Target, the prolow-density lipoprotein receptor-related protein 1-like beta-propeller domain-containing protein of Paenibacillus selenitireducens: MLDTASGAVKTIVNQKVLDVRLHQGSFYYTVNAKAIDYQAGVLYEYKIATGQNKKRSEHSVSTYYVGGAGAYYTADGYEPGLYRMNSDGSSTRLAADNIRNMIVAENGVAYTLTYESGIYTVK

Starting minibinder, 87 residues: GERERFRLGDDPEERRAVEAFESLFDYLFDLIQKIEREANYAAGNPEARRRRRRNLEALQELAFSIFLALLEEFERAAERRRRRRRR

Predicted structure:
């Protein structure tokens, strides 16, 4: 199954593609290390019907969710936080924290922090 | 939307309870990720994939609901403690 869609990825990268997820005709993934035309840790979307590969984050992504409740990722580095992926390809920064884990649901996101105690939600 | 957070109280028992709840959150997150990974490996016919996706979304809704309920209870308890500590 992944062989056809991942063939281009094998040609481009000498390393494993991380955390692949399929949602609504697209593969979402991050790249473990720097590669030709790919930034390490950045989230990409591969549209199966067109073969088009799009960059979805500006910075390294720690974890992400794509599903019926929406599309979200946590970023580290320069602008850490919780981000929502918009349908136009942009992202909205919902929280400016170092996120440890998140749980995404239809009416919001719950998350914990890396460097301090606390339990947070955003709708 | 505006973010909401549960803060540690000034009471060691409240802080300990938040830490236990954070451990529960991490456990639920790890469980969700494990189920998601298993669903990816057991990719079969389209109906099976659709059922696994529905199950994952239901699990996340349940975890979120549990999380909110406990957060609300902790906030109520913290409020009651502040009222009893009048100067």
């Amino acid at each position: 199954m992944l062989d056809t869609a991942s063939g281009a990825v094998k040609t481009i990268v000498n390393q494993k593609v991380l955390d692949v997820r399929l949602h609504q005709g697209s593969f979402y993934y991050t790249v473990n290390a720097k590669a030709i035309d790919y930034q390490a840790g950045v989230l990409y979307e591969y549209k199966i019907a067109t073969g088009q590969n799009k960059k979805r984050s500006e910075h390294s992504v720690s974890t992400y969710y794509v599903g019926g409740a929406g599309a979200y990722y946590t970023a580290d580095g320069y602008e850490p936080g919780l981000y929502r992926m918009n349908s136009d390809g942009s992202s909205t920064r919902l929280a400016a924290d170092n996120i440890r884990n998140m749980i995404v649901a239809e009416n919001g996101v719950a998350y914990t922090l890396t460097y301090e105690s606390g339990i947070y939600t955003v709708k | 939307g505006e973010r909401e957070r549960f803060r540690l109280g000034d009471d060691p028992e409240e802080r300990r309870a938040v830490e236990a709840f954070e451990s529960l959150f991490d456990y639920l997150f790890d469980l969700i990720q494990k189920i998601e990974r298993e669903a990816n490996y057991a990719a079969g016919n389209p109906e099976a994939r659709r059922r696994r996706r529905r199950n994952l979304e239901a699990l996340q809704e349940l975890a979120f609901s549990i999380f909110l309920a406990l957060l609300e209870e902790f906030e109520r308890a913290a409020e009651r403690r502040r009222r009893r500590r009048r100067r």

The site lay mostly on the target's strands and included hydrophobic side chains (L22, I103, I119, V122), tyrosines (Y65, Y120) and charged residues (D19, R21, R100). The binder had a short strand and two helices, and at the start it had no reliable placement on the target. All structures and binding effects described here were predicted by computation, and none was measured in a laboratory.

The first variant, R3M with F25V and L68Y, was predicted to destabilize the complex. It removed a charge from the binder's strand, shrank an aromatic side chain on the first helix and added one to the second. Neither design docked convincingly, so contacts could not explain the result.

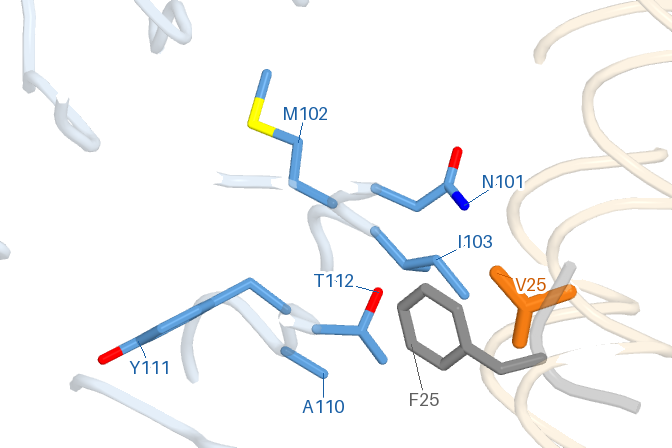
Binder F25V near target N101, I103 and T112, with the old side chain in gray, the new in orange and target residues in blue. Dashes in these pictures mark polar contacts in a single prediction; the discussion ignores those that don't recur across predictions.

F21E, E22D and F25L together were also predicted to be destabilizing. Two phenylalanines left the first helix, one of them for an acid. Losing hydrophobic surface may have mattered, but the placement remained uncertain.

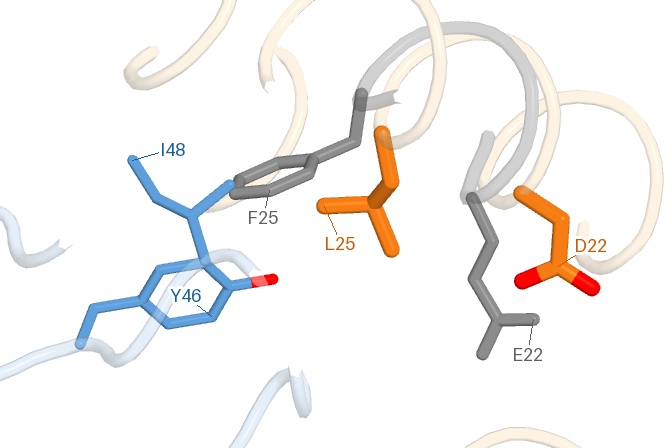
Binder F25L and E22D with target Y46 and I48, the old binder overlaid on the new pose.

For R3V, E22S and F64I, the prediction was again a less stable complex. Each mutation put in a smaller side chain, on the strand, first helix and second helix respectively, and no dependable interface emerged.

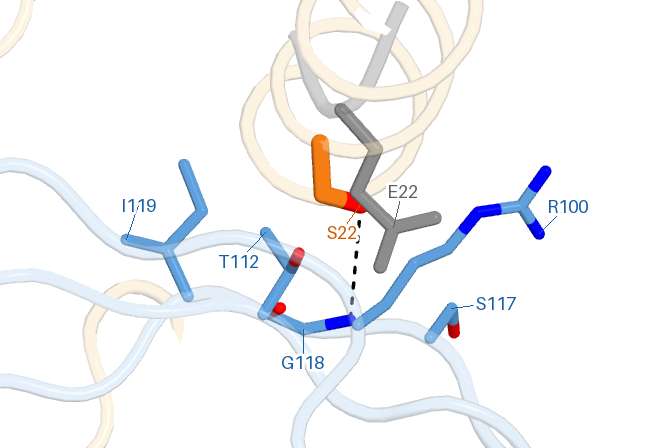
Binder E22S with target R100, T112, S117, G118 and I119.

Combining F25L and Q33I on the first helix with Q60G on the second was predicted to destabilize the complex. Both glutamines lost their hydrogen-bonding groups, and glycine tends to weaken helices, though without a trustworthy pose these were only possible causes.

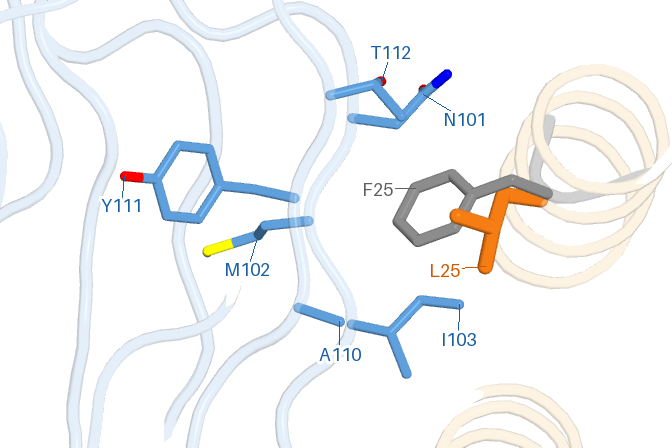
Binder F25L with target N101, M102, I103 and T112.

L56R alone left predicted stability about unchanged. The new arginine on the second helix only grazed target Y65 and V66, and the starting design remained the running best.

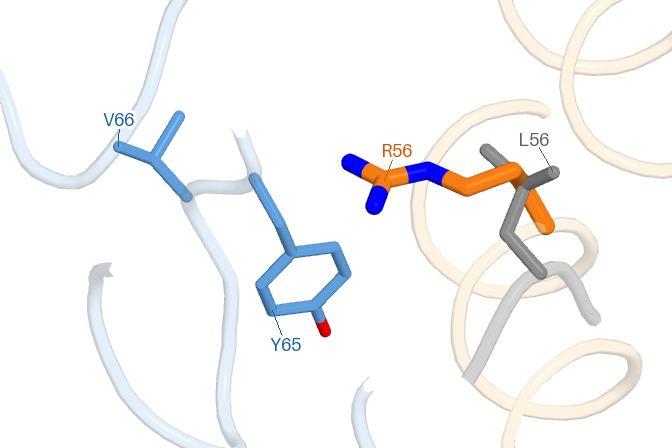
Binder L56R beside target Y65 and V66.

The variant with F21I, E22P and F64I was predicted to destabilize the complex. Proline lacks the backbone NH that a helix needs, and isoleucine lacks phenylalanine's flat ring. The docking was still too uncertain to tell which change mattered.

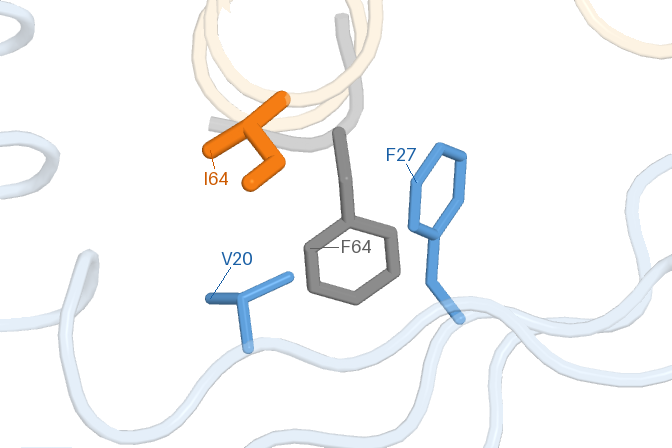
Binder F64I with target V20 and F27, the old binder overlaid on the new pose.

E36Q, on the first helix, was predicted to stabilize the complex greatly. The binder now took a defined position, with Q36 resting against target Y65. Glutamine has nearly the shape of glutamate but no charge, so it probably cost less to withdraw from water beside the aromatic ring. As the only mutation, it accounted for the gain, and this variant became the running best.

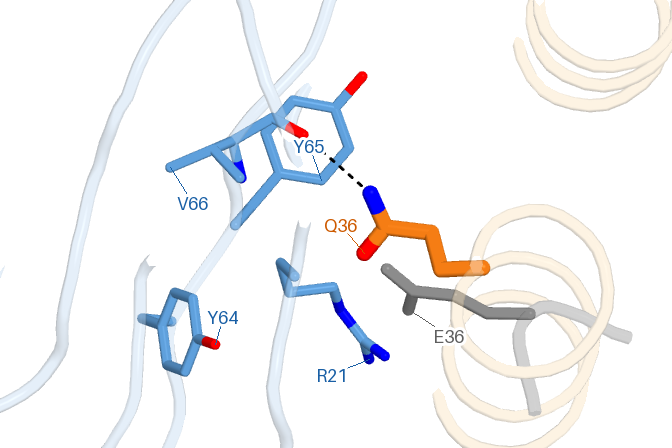
Binder E36Q with target R21, Y64, Y65 and V66.

Adding I32R, R37Y and F64Q was predicted to be strongly destabilizing. Binder I32 had leaned on target I103, F64 on target I103 and A110, and R37 had brushed target D19. With the mutations, the defined pose disappeared. Charged and polar groups probably suited the hydrophobic patch around I103 poorly, although no mutation was tested separately.

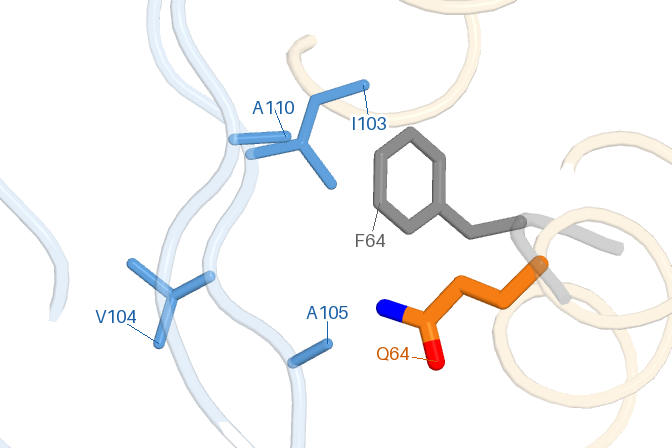
Binder F64Q with target I103, A105 and A110, the variant overlaid on the earlier design's pose.

A43I, R49H and L56R were together predicted to stabilize the complex. None of the old side chains had held a steady contact. I43, in the loop between the helices, now packed against target L22 and F27, while H49 on the second helix also met L22. Binder R56 lay on target Y65 and hydrogen-bonded to the V66 backbone, though it came close to the like charge of target R21.

The added hydrophobic contact may have outweighed that repulsion and some losses elsewhere, including the bond from binder Q33 to target R21. L56R had made little difference alone, but that was before E36Q, so its share was unclear. All three mutations were carried forward.

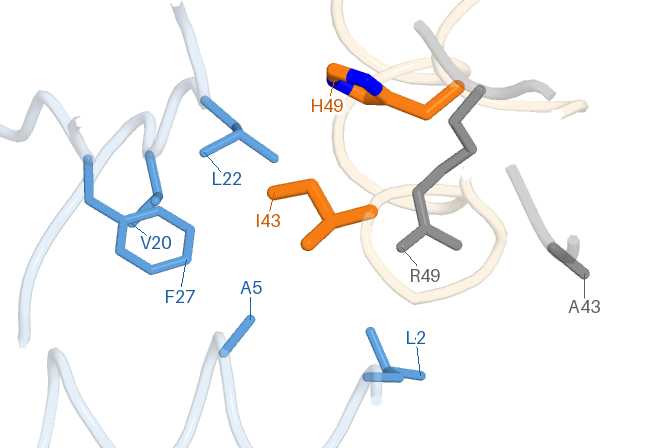
Binder A43I and R49H with target L2, L22 and F27, the old binder overlaid on the new pose.

A large predicted destabilization followed R5L, L28F and N40A. On the binder's strand, leucine packed on target Y120 as arginine had, and position 28 still only skimmed target I103. The clearest change was in the loop, where N40 had hydrogen-bonded to the backbone of target V20 and alanine made no lasting contact. That loss may have contributed.

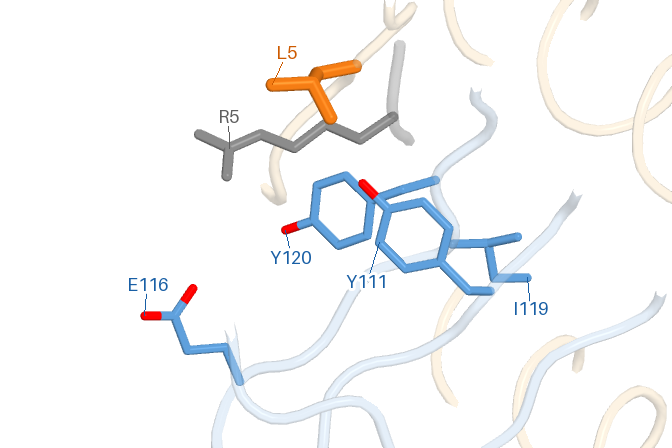
Binder R5L with target Y111, E116, I119 and Y120.

F6V, A63L and A78V were predicted to destabilize the complex severely. Binder F6, just past the strand, had both packed on target I119 and formed a backbone hydrogen bond with it, whereas valine hardly reached it. On the second helix, L63 lost the contact that alanine had made with target I103, and position 78 stayed clear of the target. The weakened hold on these two target isoleucines was a plausible cause.

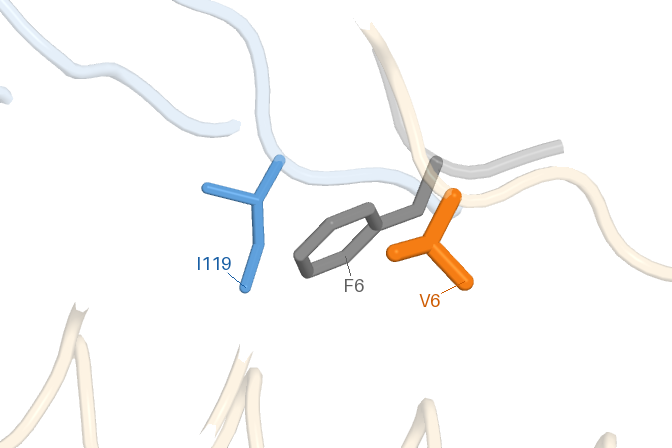
Binder F6V beside target I119.

L8F had essentially no effect on predicted stability and was not kept. The loop leucine had touched target S117 and the phenylalanine did not, while binder R5 gained a salt bridge to target E116. Either these changes offset each other or both were minor.

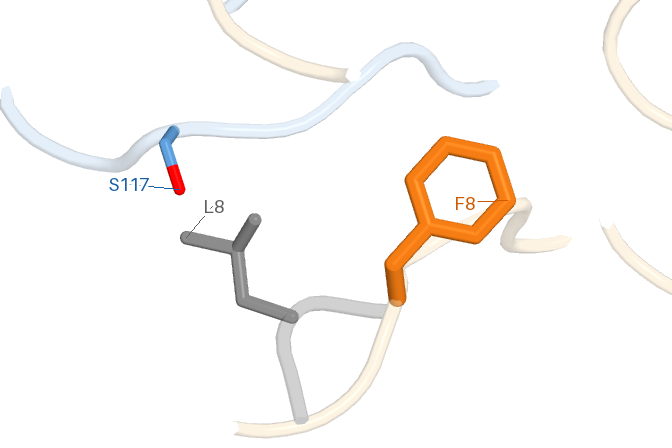
Binder L8F near target S117.

The combination of R3I, Q60A and L62R was predicted to stabilize the complex. Binder R3 had formed a salt bridge with target D97 and a hydrogen bond with Y111; isoleucine instead packed on target A95 and V122. Its branched side chain suits a strand, and covering hydrophobic surface may have been worth more than those polar bonds. On the second helix, A60 gave up glutamine's contacts with target Y65 and the V104 backbone, and position 62 had no steady contact before or after.

The pose also shifted. Binder F29 gained packing on target I103 and I32 on target Y65, while I43 and H49 left target L22. The benefit could not be assigned to one mutation, and the whole set became the running best.

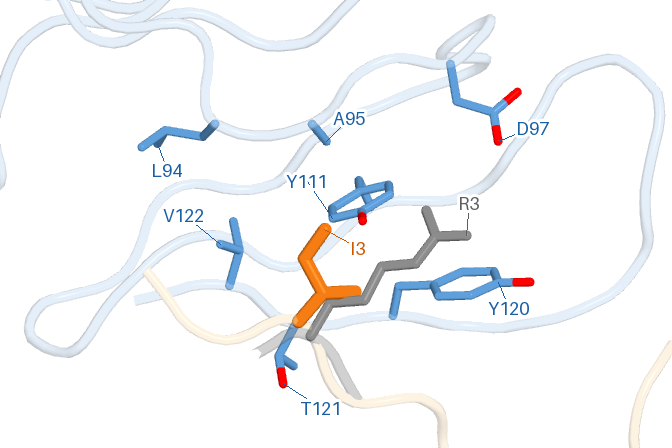
Binder R3I with target A95, D97, Y111 and V122.

With E22V, Q33R and I43V, predicted stability fell sharply. Binder E22 had hydrogen-bonded to target S117 and the G118 backbone, Q33 to target R21, T63 and the Y64 backbone, and I43 had packed on target L2. The variant had no reliable pose. Valine could not replace glutamate's hydrogen bonds, and arginine at position 33 would have faced the positive target R21, so either could have been costly.

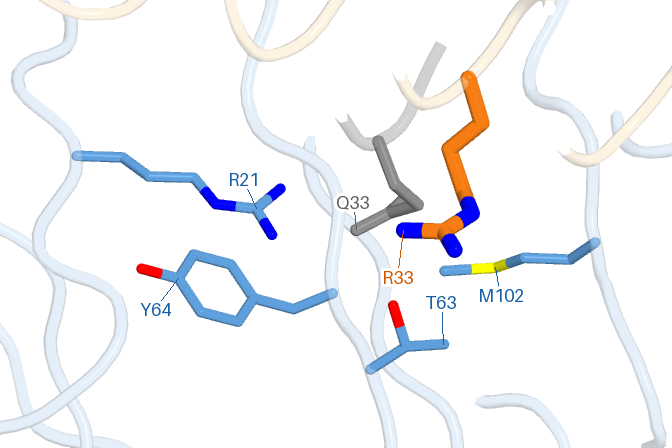
Binder Q33R with target R21, T63 and Y64, the variant overlaid on the earlier design's pose.

V18F, E57D and A78V were predicted neither to stabilize nor to destabilize the complex appreciably. On the first helix, V18 had only brushed target S117, whereas phenylalanine packed on target G118 and I119. Binder D57 gained a hydrogen bond and packing with target Y65, and position 78 again made no steady contact. However, the pose moved, breaking the bonds from binder R5 to target S117 and Y120 and from F6 to target I119. Gains and losses apparently cancelled, and the running best stood.

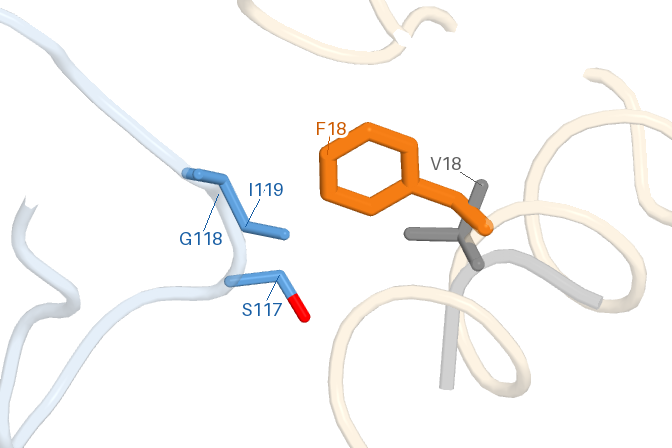
Binder V18F with target S117, G118 and I119.

V18F with N40D and F74H was predicted to destabilize the complex markedly. F18 made the same contacts as in the previous variant, which cast suspicion on the other two mutations. Binder N40 had packed on target L22, but the charged aspartate did not, and nearby Q33 and Q36 lost their hydrogen bonds to the target backbone. Position 74 was away from the interface in both designs, though histidine might have disturbed the binder's own packing.

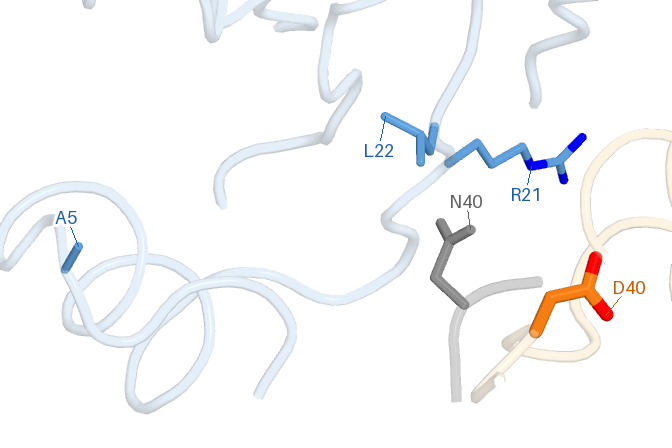
Binder N40D with target A5, R21 and L22.

I3R, E4R and A78V were predicted to destabilize the complex. Arginine at position 3 recovered its bonds to target D97 and Y111 and touched Y120, but gave up the packing on A95 and V122. Binder position 4 kept its backbone bond to target T121, and position 78 remained out of contact. This fitted a preference for isoleucine at position 3, although E4R also put a further positive charge on the strand.

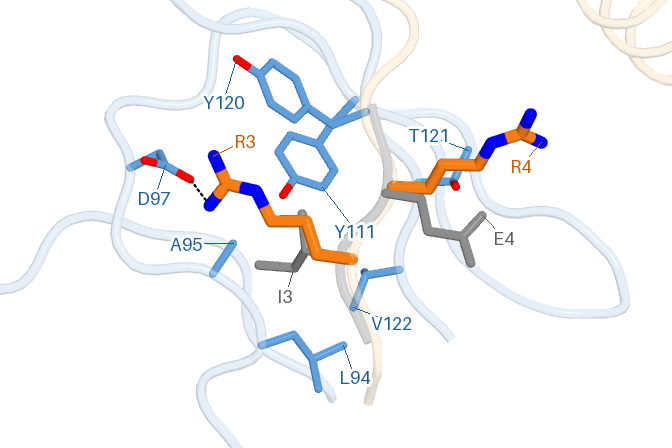
Binder I3R and E4R with target A95, D97, Y111, T121 and V122.

The best design overall carried R3I, E36Q, A43I, R49H, L56R, Q60A and L62R. It had a well-defined modelled interface and was predicted to form a far more stable complex than the starting design.

Final sequence: GEIERFRLGDDPEERRAVEAFESLFDYLFDLIQKIQREANYAIGNPEAHRRRRRNREALAERAFSIFLALLEEFERAAERRRRRRRR

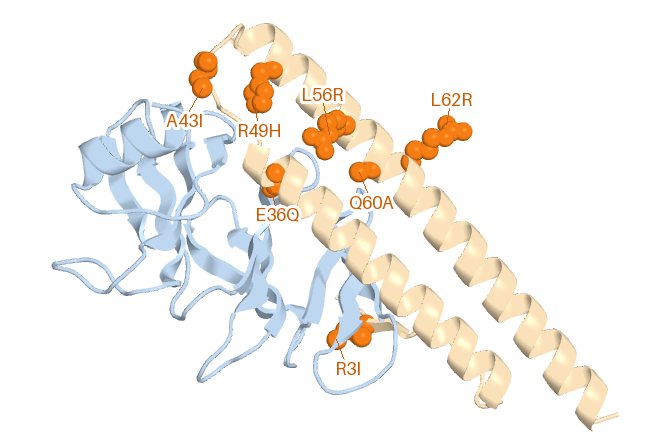
The final complex, with the target in pale blue, the binder in pale orange and side chains that differ from the start as orange spheres.

The predictions favored a binder that covered the hydrophobic patch around target I103, using aromatic side chains at binder positions 25, 29 and 64 and isoleucine at 32. Beside it, neutral amides worked well: binder Q33 and Q36 hydrogen-bonded to target R21 and the neighboring backbone, and Q36 lay against target Y65. Only E36Q was shown to help on its own, so the other preferences were inferred from grouped mutations and contacts.

At one end of the site, the favored design paired the backbone of binder E4 and F6 with target T121 and I119, placed hydrophobic I3 on target A95 and V122, and used E22 to accept hydrogen bonds at target S117 and G118. At the other, binder N40 covered target L22, and Y41 and I43 covered target L2. Binder D26 and R37 supplied opposite charges to target R100 and D19.

The predictions argued against a negative charge at binder position 36 and, less directly, against charge at 32, 33 or 40, replacing E22, or shrinking F6, F25 or F64. New contacts brought no predicted gain when they came at the expense of existing bonds along the target's strand.